Target, ribosomal silencing factor RsfS from Planctomycetota: MIPEKEKKKAENFAVEMARLISDRHFSDVVVLDLCGQNPAVEYLVIATGTSDRQTRSVAEELVKEAKHTGFEAFGKAGCEQGRWILLDFVDVVVHLFESEFREYYDLELLWGDAKQIQWQEN

Starting antibody Fv: VH: QVQLQQSGAELVKPGASVKLSCKASGYTDPYAFDQWVKQRPGQGLEWIGEIQSEIGYLNYNQKFKGKATLTVDTSSSTAYMQLSSLTSEDSAVYYCANSLLYDEYWGQGTTLTVSS VL: DVVMTQTPLSLPVSLGDQASISCRSSQSLLTKKGNTFLHWYLQKPGQSPKLLIYKVSNRASGVPDRFSGSGSGTDFTLKISRVEAEDLGVYFCSQVLGGQQTFGGGTKLEIK

In silico complex, binder last:
Amino acid sequence: MIPEKEKKKAENFAVEMARLISDRHFSDVVVLDLCGQNPAVEYLVIATGTSDRQTRSVAEELVKEAKHTGFEAFGKAGCEQGRWILLDFVDVVVHLFESEFREYYDLELLWGDAKQIQWQEN
Amino acid sequence: QVQLQQSGAELVKPGASVKLSCKASGYTDPYAFDQWVKQRPGQGLEWIGEIQSEIGYLNYNQKFKGKATLTVDTSSSTAYMQLSSLTSEDSAVYYCANSLLYDEYWGQGTTLTVSS
Amino acid sequence: DVVMTQTPLSLPVSLGDQASISCRSSQSLLTKKGNTFLHWYLQKPGQSPKLLIYKVSNRASGVPDRFSGSGSGTDFTLKISRVEAEDLGVYFCSQVLGGQQTFGGGTKLEIK
């Protein structure tokens, strides 16, 4: 559990990442508050890309943008076929999935207690 | 190129617990999933569940919740399944598999016999 | 729970024959994104199961083209155009829906 100030900062970062991902035409974009279900991670950003090339390009862009807001990537991982890219910003983790992979494992159901955060602008 | 070596046959008494292991060797994708399958003679195959510890993914067949517990030791590349409160219904061959979508590698199976 | 029903239970054949195995699901396997996660496995005597066909009709690596899968919705078929001795064993269909996998009861392909 982290201080409320740090949690709000992480939430704002997760929302900014979701908006950037959505602006790059990713689909099914959600921000999830784990509500303490994971001691190391406060928020997930989950999105579906349309191609391996798009997904890698946006992942690079997210890392660069995160530096400007004080969230440096702790790690970057993924399967070799580009079906899943994980960007670890410590309090916020971004998952970029290929559509078939996301559906096969039904990953969203594993965080069923997680609260969806409204990330879209009014 | 992935090879899965499962632990040896087990003979145990009803009410006990057992922990079966599945050690991977060769190149493994660190984001692959480890799954477990039960096969009783004449009963076909039952999916028990799967785990991917890097993201905290743990997904059980409802029938095996409370019976099976899946864990992974990433430092040794070994997946484990603990079976508790054993009965004769748990006597079976248990397989582990390591997969990412349709790229699957299977272990040789472990025979568990529960006998008084 | 999705129930998978295979027929026949046993399929005696002569080498060189065509074989056909049916698999039916208790509900449609068509997902919202248009995928159908219906798979076929072969378990040879004394061996672990091995993936043969994935997503209805795609052959896994190293699987000969005499194996073909078809179907949609709730009805699926595995065909072997010319049975060889190495094809003998038990065939299982399986499905994945909502992250949960279930298997059919199996079909034993054996020599007459």

The site combines a sheet surface around Trp84 of RsfS with a helical stretch that presents acidic Glu100 and Glu103 beside aromatic Phe101, Tyr104 and Tyr105. VH spans both regions, while VL mainly meets the helical one. Antibody residues carry the prefix VH or VL and are numbered sequentially along each chain; unprefixed residues are the target's.

All structures and binding effects here, however plausible, are computed rather than measured. Each mutant is compared with the parent sequence, the best design up to that point.

## Mutant 1: VL Thr31Asn and Phe37Asp

VL Thr31 hydrogen-bonds to Glu103, and VL Phe37 packs against Glu100, Glu103 and Tyr104. For binding to the target, the pair is predicted to be very harmful. No reliable pose emerges. Trading a ring for a carboxylate beside two glutamates probably costs packing and adds repulsion, though the mutations are not tested separately.

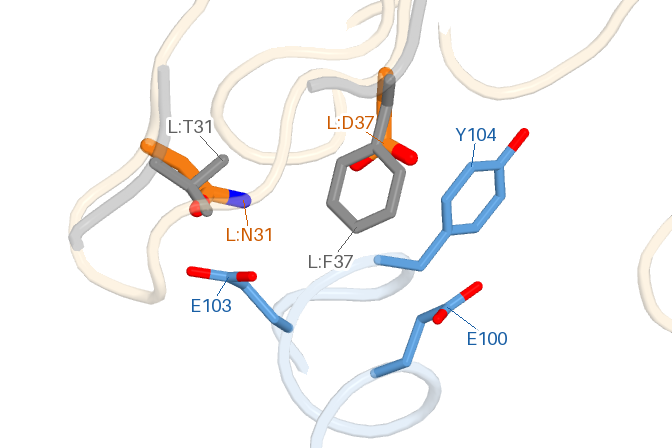
VL Phe37Asp and Thr31Asn are laid onto the parent's pose near Glu100, Glu103 and Tyr104, with old side chains gray, new ones orange and target residues blue. In every panel, a dashed line is a polar contact in that particular model; some don't hold up in repeat predictions, and the text doesn't count them.

## Mutant 2: VH Phe33Ala and Tyr57Ile

VH Phe33 rests on Phe101 and Tyr105. VH Tyr57 hydrogen-bonds to the Tyr105 backbone and packs against Tyr105, Leu107 and Leu110. Once this variant is adopted, the binder is expected to bind more loosely. The alanine makes no lasting contact and the isoleucine only grazes the target. New contacts with Leu86 apparently cannot make up for the missing rings.

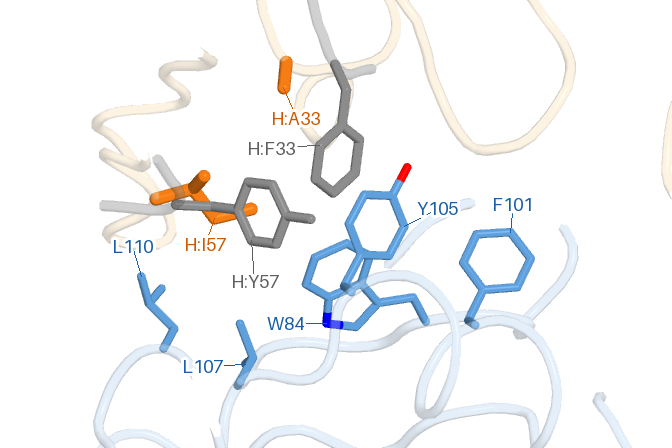
VH Tyr57Ile and Phe33Ala are shown with Trp84, Phe101, Tyr105, Leu107 and Leu110.

## Mutant 3: VH Tyr31Gln, Glu54Met, Asn59Ser and Leu101Trp

VH Tyr31 lies on Ala77, Gly78 and Trp84, while VH Glu54 and VH Asn59 have no steady partners. VH Leu101 touches Arg83, Phe101, Tyr104 and Tyr105, and its backbone hydrogen-bonds to Tyr105. Following these mutations, the modelled complex is more stable, and this mutant becomes the parent sequence.

VH Gln31 hydrogen-bonds to the backbones of Gly78 and Trp84, and VH Met54 reaches Ala77 and Leu86. VH Trp101 packs on Glu100, Phe101 and Tyr104 and keeps the backbone bond, while VH Ser59 stays uninvolved. Both the polar anchoring and the added nonpolar surface may contribute.

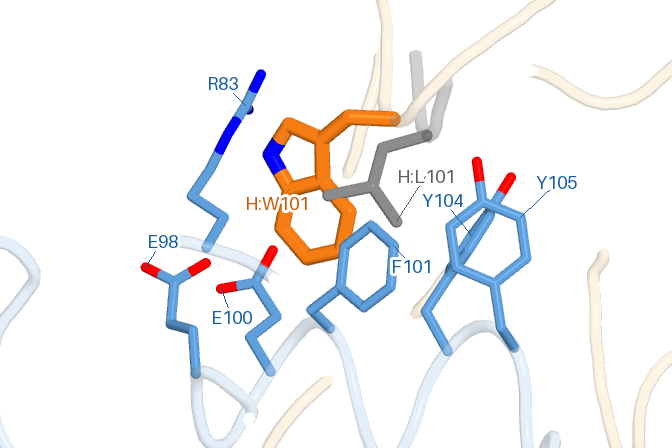
VH Leu101Trp is shown with Arg83, Glu100, Phe101, Tyr104 and Tyr105.

## Mutant 4: VH Ser99Leu with VL Phe37Leu, Lys55Arg and Gly99Ser

VH Ser99 and VL Gly99 brush Tyr105, the latter also Asp106. VL Phe37 sits against Glu100, Glu103 and Tyr104, and VL Lys55 forms a salt bridge with Glu100. The computed effect on binding is severely harmful. With no trustworthy pose, the cause is uncertain; the lost ring and crowding at the two small residues are both candidates.

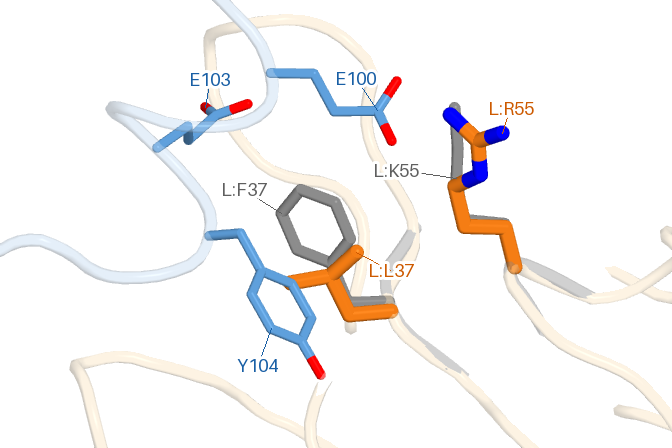
VL Phe37Leu and Lys55Arg are laid onto the parent's pose beside Glu100, Glu103 and Tyr104.

## Mutant 5: VH Asp103Pro and VL Val96Ala

VH Asp103 has no steady target contact, and VL Val96 packs on Tyr104. With this variant, the binder is predicted to bind far more loosely, and it finds no dependable pose. Proline may distort CDR-H3, while alanine offers Tyr104 less surface.

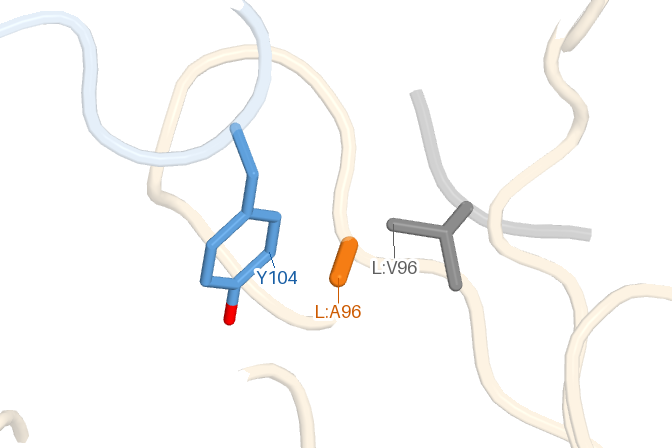
VL Val96Ala is shown beside Tyr104.

## Mutant 6: VH Trp101Tyr and Tyr102Arg

VH Trp101 packs on Glu100, Phe101 and Tyr104, and VH Tyr102 on Tyr104. After both mutations, the complex is computed to be less stable. VH Tyr101 preserves the packing and adds a hydrogen bond to Glu100. VH Arg102 forms a salt bridge with Glu100 but leaves Tyr104 and approaches Arg83, so lost stacking and like-charge repulsion may outweigh the gains.

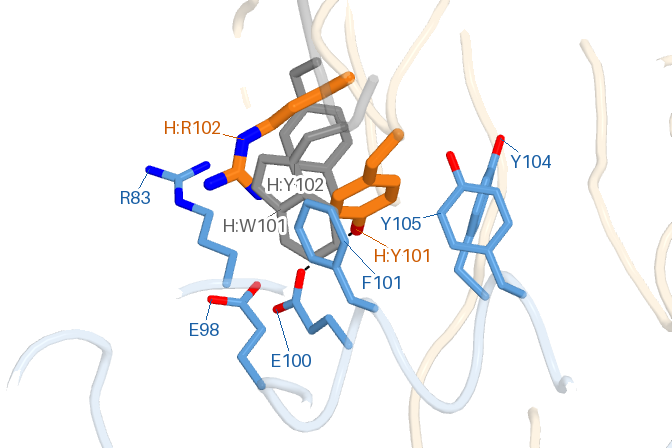
VH Trp101Tyr and Tyr102Arg are shown with Arg83, Glu100, Phe101, Tyr104 and Tyr105.

## Mutant 7: VH Trp101Phe with VL Thr31Asn, Asn35Arg and Phe37His

VH Trp101 and VL Phe37 both touch Glu100 and Tyr104, while VL Thr31 and VL Asn35 hydrogen-bond to Glu103. For binding, the combination is predicted to be harmful.

The pose shifts. VH Phe101 keeps the tryptophan's partners, but all three new VL residues bond to Asp106, and VL Lys33 loses its salt bridge with Asp28. The original arrangement around Glu103 seems to suit the site better.

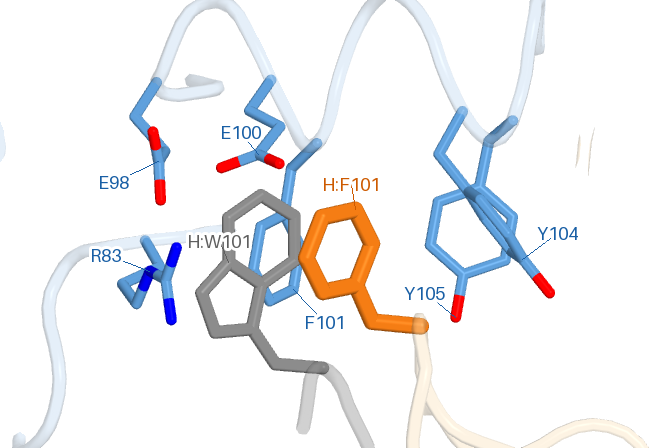
VH Trp101Phe is shown with Arg83, Glu100, Phe101, Tyr104 and Tyr105.

## Mutant 8: VH Tyr57Phe and VL Val96Met

VH Tyr57 now packs on Leu107 and Leu110, and VL Val96 on Tyr104. Once these mutations are made, the binder is expected to hold the target more loosely. VH Phe57 retains only Leu107, while VL Met96 still meets Tyr104. The hydroxyl may help seat the ring, or methionine may fit less neatly than valine.

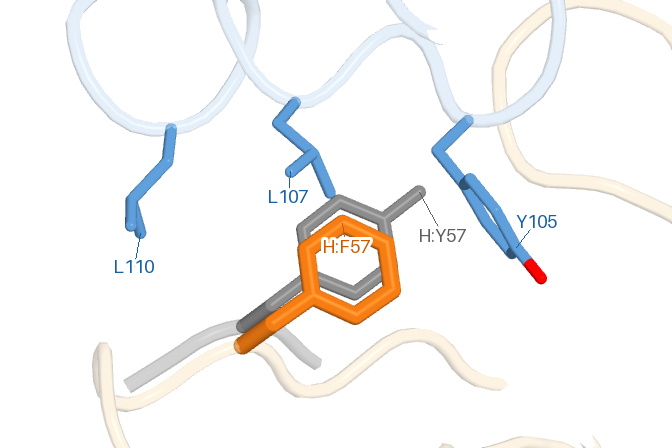
VH Tyr57Phe is shown with Tyr105, Leu107 and Leu110.

## Mutant 9: VH Ile55Met and VL Gln100Thr

VH Ile55 touches Trp84 and Leu107, whereas VL Gln100 has no steady partner. Following these mutations, the predicted complex is more stable, and both are carried forward.

VH Met55 packs on Leu86 and Asp88, and VL Thr100 remains out of contact. Nearby, VH Met54 gains Gly75 and Lys76, and VH Tyr57 hydrogen-bonds to His95. The flexible, unbranched side chain plausibly lets CDR-H2 settle against the sheet.

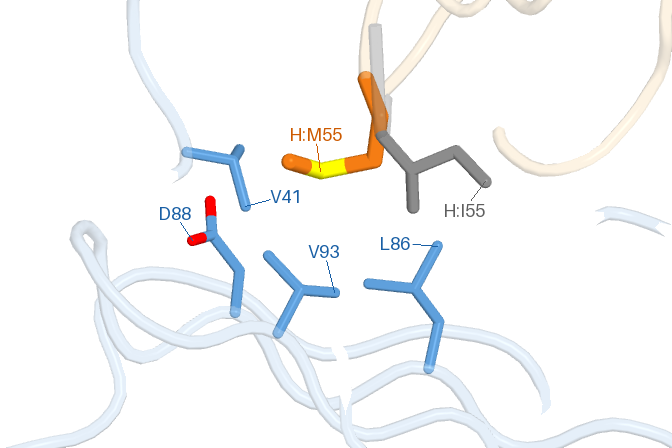
VH Ile55Met is shown near Val41, Leu86, Asp88 and Val93, with the old binder laid onto the new pose.

## Mutant 10: VH Gln52Tyr, Met54Tyr and Leu100Phe with VL Asn35Arg

VH Gln52 skims Trp84 and Leu86, and VH Met54 covers Gly75 to Ala77 and Leu86. VH Leu100 packs on Trp84 and Tyr105, and VL Asn35 hydrogen-bonds to Glu103. In the prediction, this set is very harmful to binding.

VH Tyr52 packs on Trp84 and VL Arg35 forms a salt bridge with Glu103. However, VH Tyr54 gives up Gly75 and Lys76, VH Phe100 trades its partners for Phe101, and VH Met55 loses Asp88. The rigid rings may be too bulky to follow the surface.

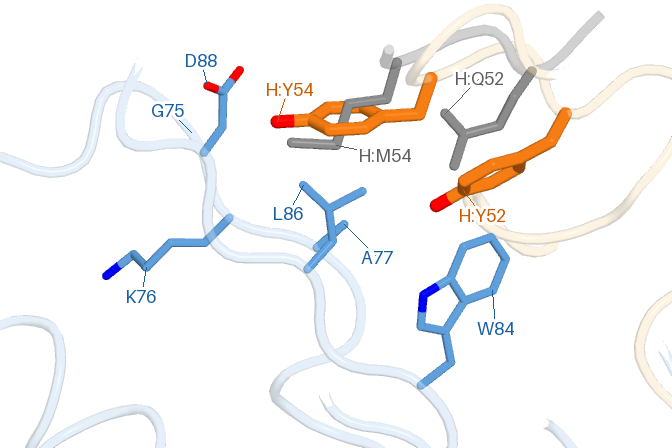
VH Met54Tyr and Gln52Tyr are shown with Gly75, Lys76, Ala77, Trp84, Leu86 and Asp88.

## Mutant 11: VH Asp34Ser and Ser53Asn

Neither original residue makes steady contact with RsfS. With this variant adopted, the binder is predicted to bind more tightly, and it becomes the parent sequence. The new residues also stay clear of the target, although VH Trp101 gains packing on Arg83. The contacts explain little here; an indirect effect on loop shape or charge is possible.

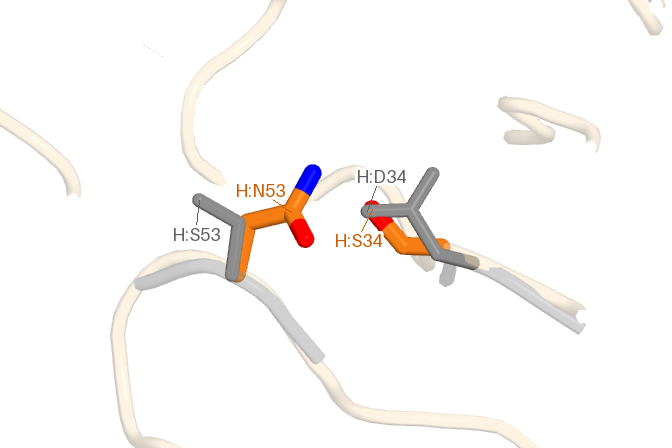
VH Asp34Ser and Ser53Asn are shown, with no target residue close enough to draw.

## Mutant 12: VH Trp101Phe and VL Phe37Thr

VH Trp101 now packs on Arg83, Trp84, Phe101 and Tyr105, while VL Phe37 still meets Glu100, Glu103 and Tyr104. Following the two mutations, the modelled complex is less stable.

VH Phe101 touches Glu100, Phe101 and Tyr104 but misses Arg83 and Trp84, and VL Thr37 loses contact. The hydrogen bonds from VL His39 to Tyr104 and from VH Tyr102 to Glu100 also vanish, suggesting that the larger side chains support their neighbors.

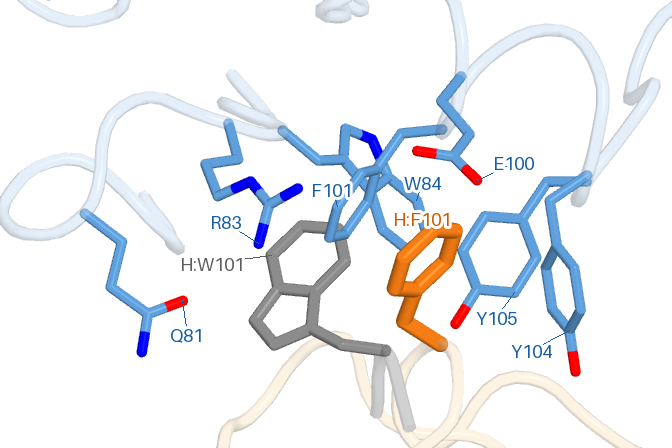
VH Trp101Phe is shown with Arg83, Trp84, Glu100, Phe101, Tyr104 and Tyr105.

## Mutant 13: VH Tyr57Ser and VL His39Gln

VH Tyr57 hydrogen-bonds to His95 and packs among His95, Leu107, Leu110 and Trp111. VL His39 hydrogen-bonds to Tyr104. For binding, these mutations are computed to be highly damaging. The serine only just reaches Leu110 and Trp111, and the glutamine finds no steady partner. Losing anchors on both chains at once probably accounts for the size of the effect.

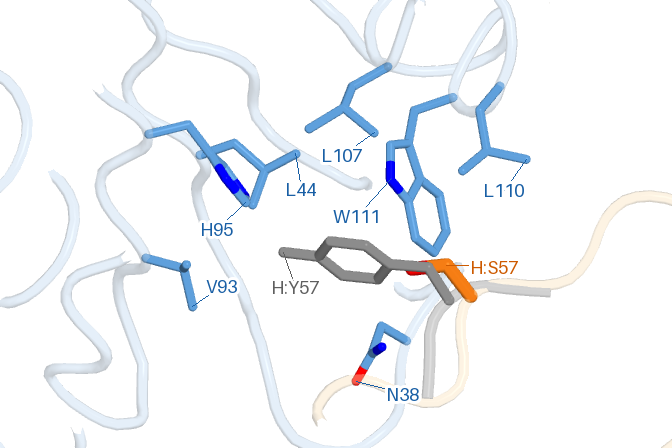
VH Tyr57Ser is shown with His95, Leu107, Leu110 and Trp111.

## Mutant 14: VH Tyr57Ile and VL Phe37Asp

VH Tyr57 occupies the patch between His95 and Leu110, and VL Phe37 lies against Glu100, Glu103 and Tyr104. Once both are replaced, the binder is expected to bind much more loosely, and no credible pose appears. Mutant 2 keeps a pose with this isoleucine, whereas mutant 1 also loses its pose with this aspartate, which casts suspicion on the added negative charge.

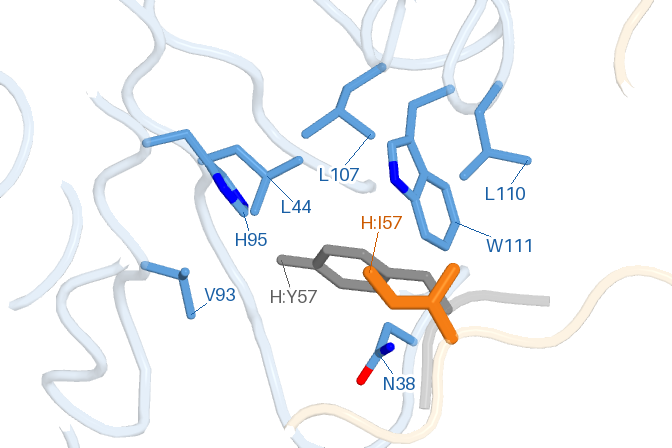
VH Tyr57Ile is shown with His95, Leu107, Leu110 and Trp111.

## Mutant 15: VL Gly98Arg and Gly99Met

VL Gly98 lightly touches Asp106 and Leu109, and VL Gly99 skims Tyr104 to Asp106. Following these mutations, the predicted complex is about equally stable, and the parent sequence is retained.

VL Arg98 packs on Leu109, and VL Met99 on Tyr105, Asp106, Leu107 and Leu110. These gains may be offset as VH Trp101 leaves Arg83 and VL Lys33 loses its salt bridge with Asp28.

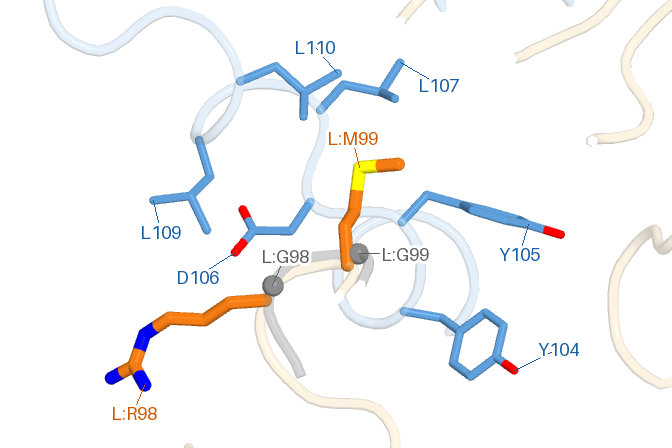
VL Gly99Met and Gly98Arg are shown with Tyr104, Tyr105, Asp106, Leu107, Leu109 and Leu110.

## The resulting design

The best design is mutant 11, which also carries the mutations of mutants 3 and 9. Its interface is modelled with confidence, and it is predicted to bind far better than the starting antibody.

Final sequence: VH: QVQLQQSGAELVKPGASVKLSCKASGYTDPQAFSQWVKQRPGQGLEWIGEIQNMMGYLSYNQKFKGKATLTVDTSSSTAYMQLSSLTSEDSAVYYCANSLWYDEYWGQGTTLTVSS VL: DVVMTQTPLSLPVSLGDQASISCRSSQSLLTKKGNTFLHWYLQKPGQSPKLLIYKVSNRASGVPDRFSGSGSGTDFTLKISRVEAEDLGVYFCSQVLGGTQTFGGGTKLEIK

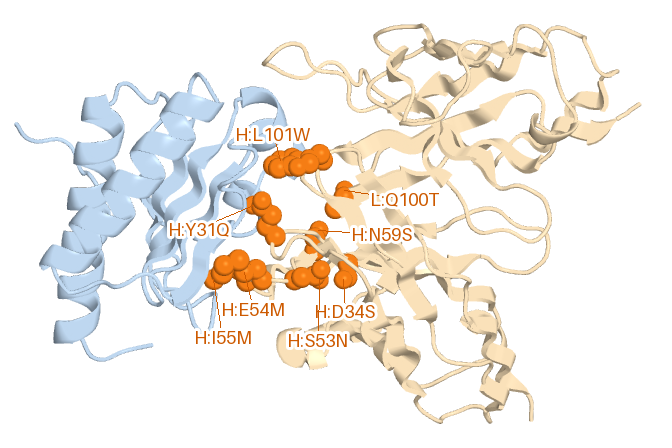
The final complex is shown with the target pale blue, the binder pale orange and side chains that differ from the start as orange spheres.

## What RsfS asks of a binder

Because every mutant combines mutations, preferences at single positions are inferences. Along the sheet, the predictions favor flexible methionines at VH 54 and VH 55 over Ala77, Leu86 and Asp88, with VH Gln31 bonding to the target backbone. They favor large aromatics at the center, with VH Phe33 and VH Trp101 against Trp84 and Tyr105. VH Tyr57 supplies a ring for Leu107, Leu110 and Trp111 and a hydroxyl for His95.

Around Tyr104, the preferred partners are VH Tyr102, VL Phe37, compact VL Val96 and hydrogen-bonding VL His39. The acidic residues are served by neutral donors, VL Thr31 and VL Asn35 at Glu103, and by VL Lys33 and VL Lys55 at Asp28 and Glu100.

The predictions disfavor shrinking the aromatic anchors, placing a carboxylate at VL 37, crowding CDR-H2 with more rings and, more tentatively, putting proline at VH 103. New salt bridges or extra packing bring no predicted gain when established contacts are lost alongside them.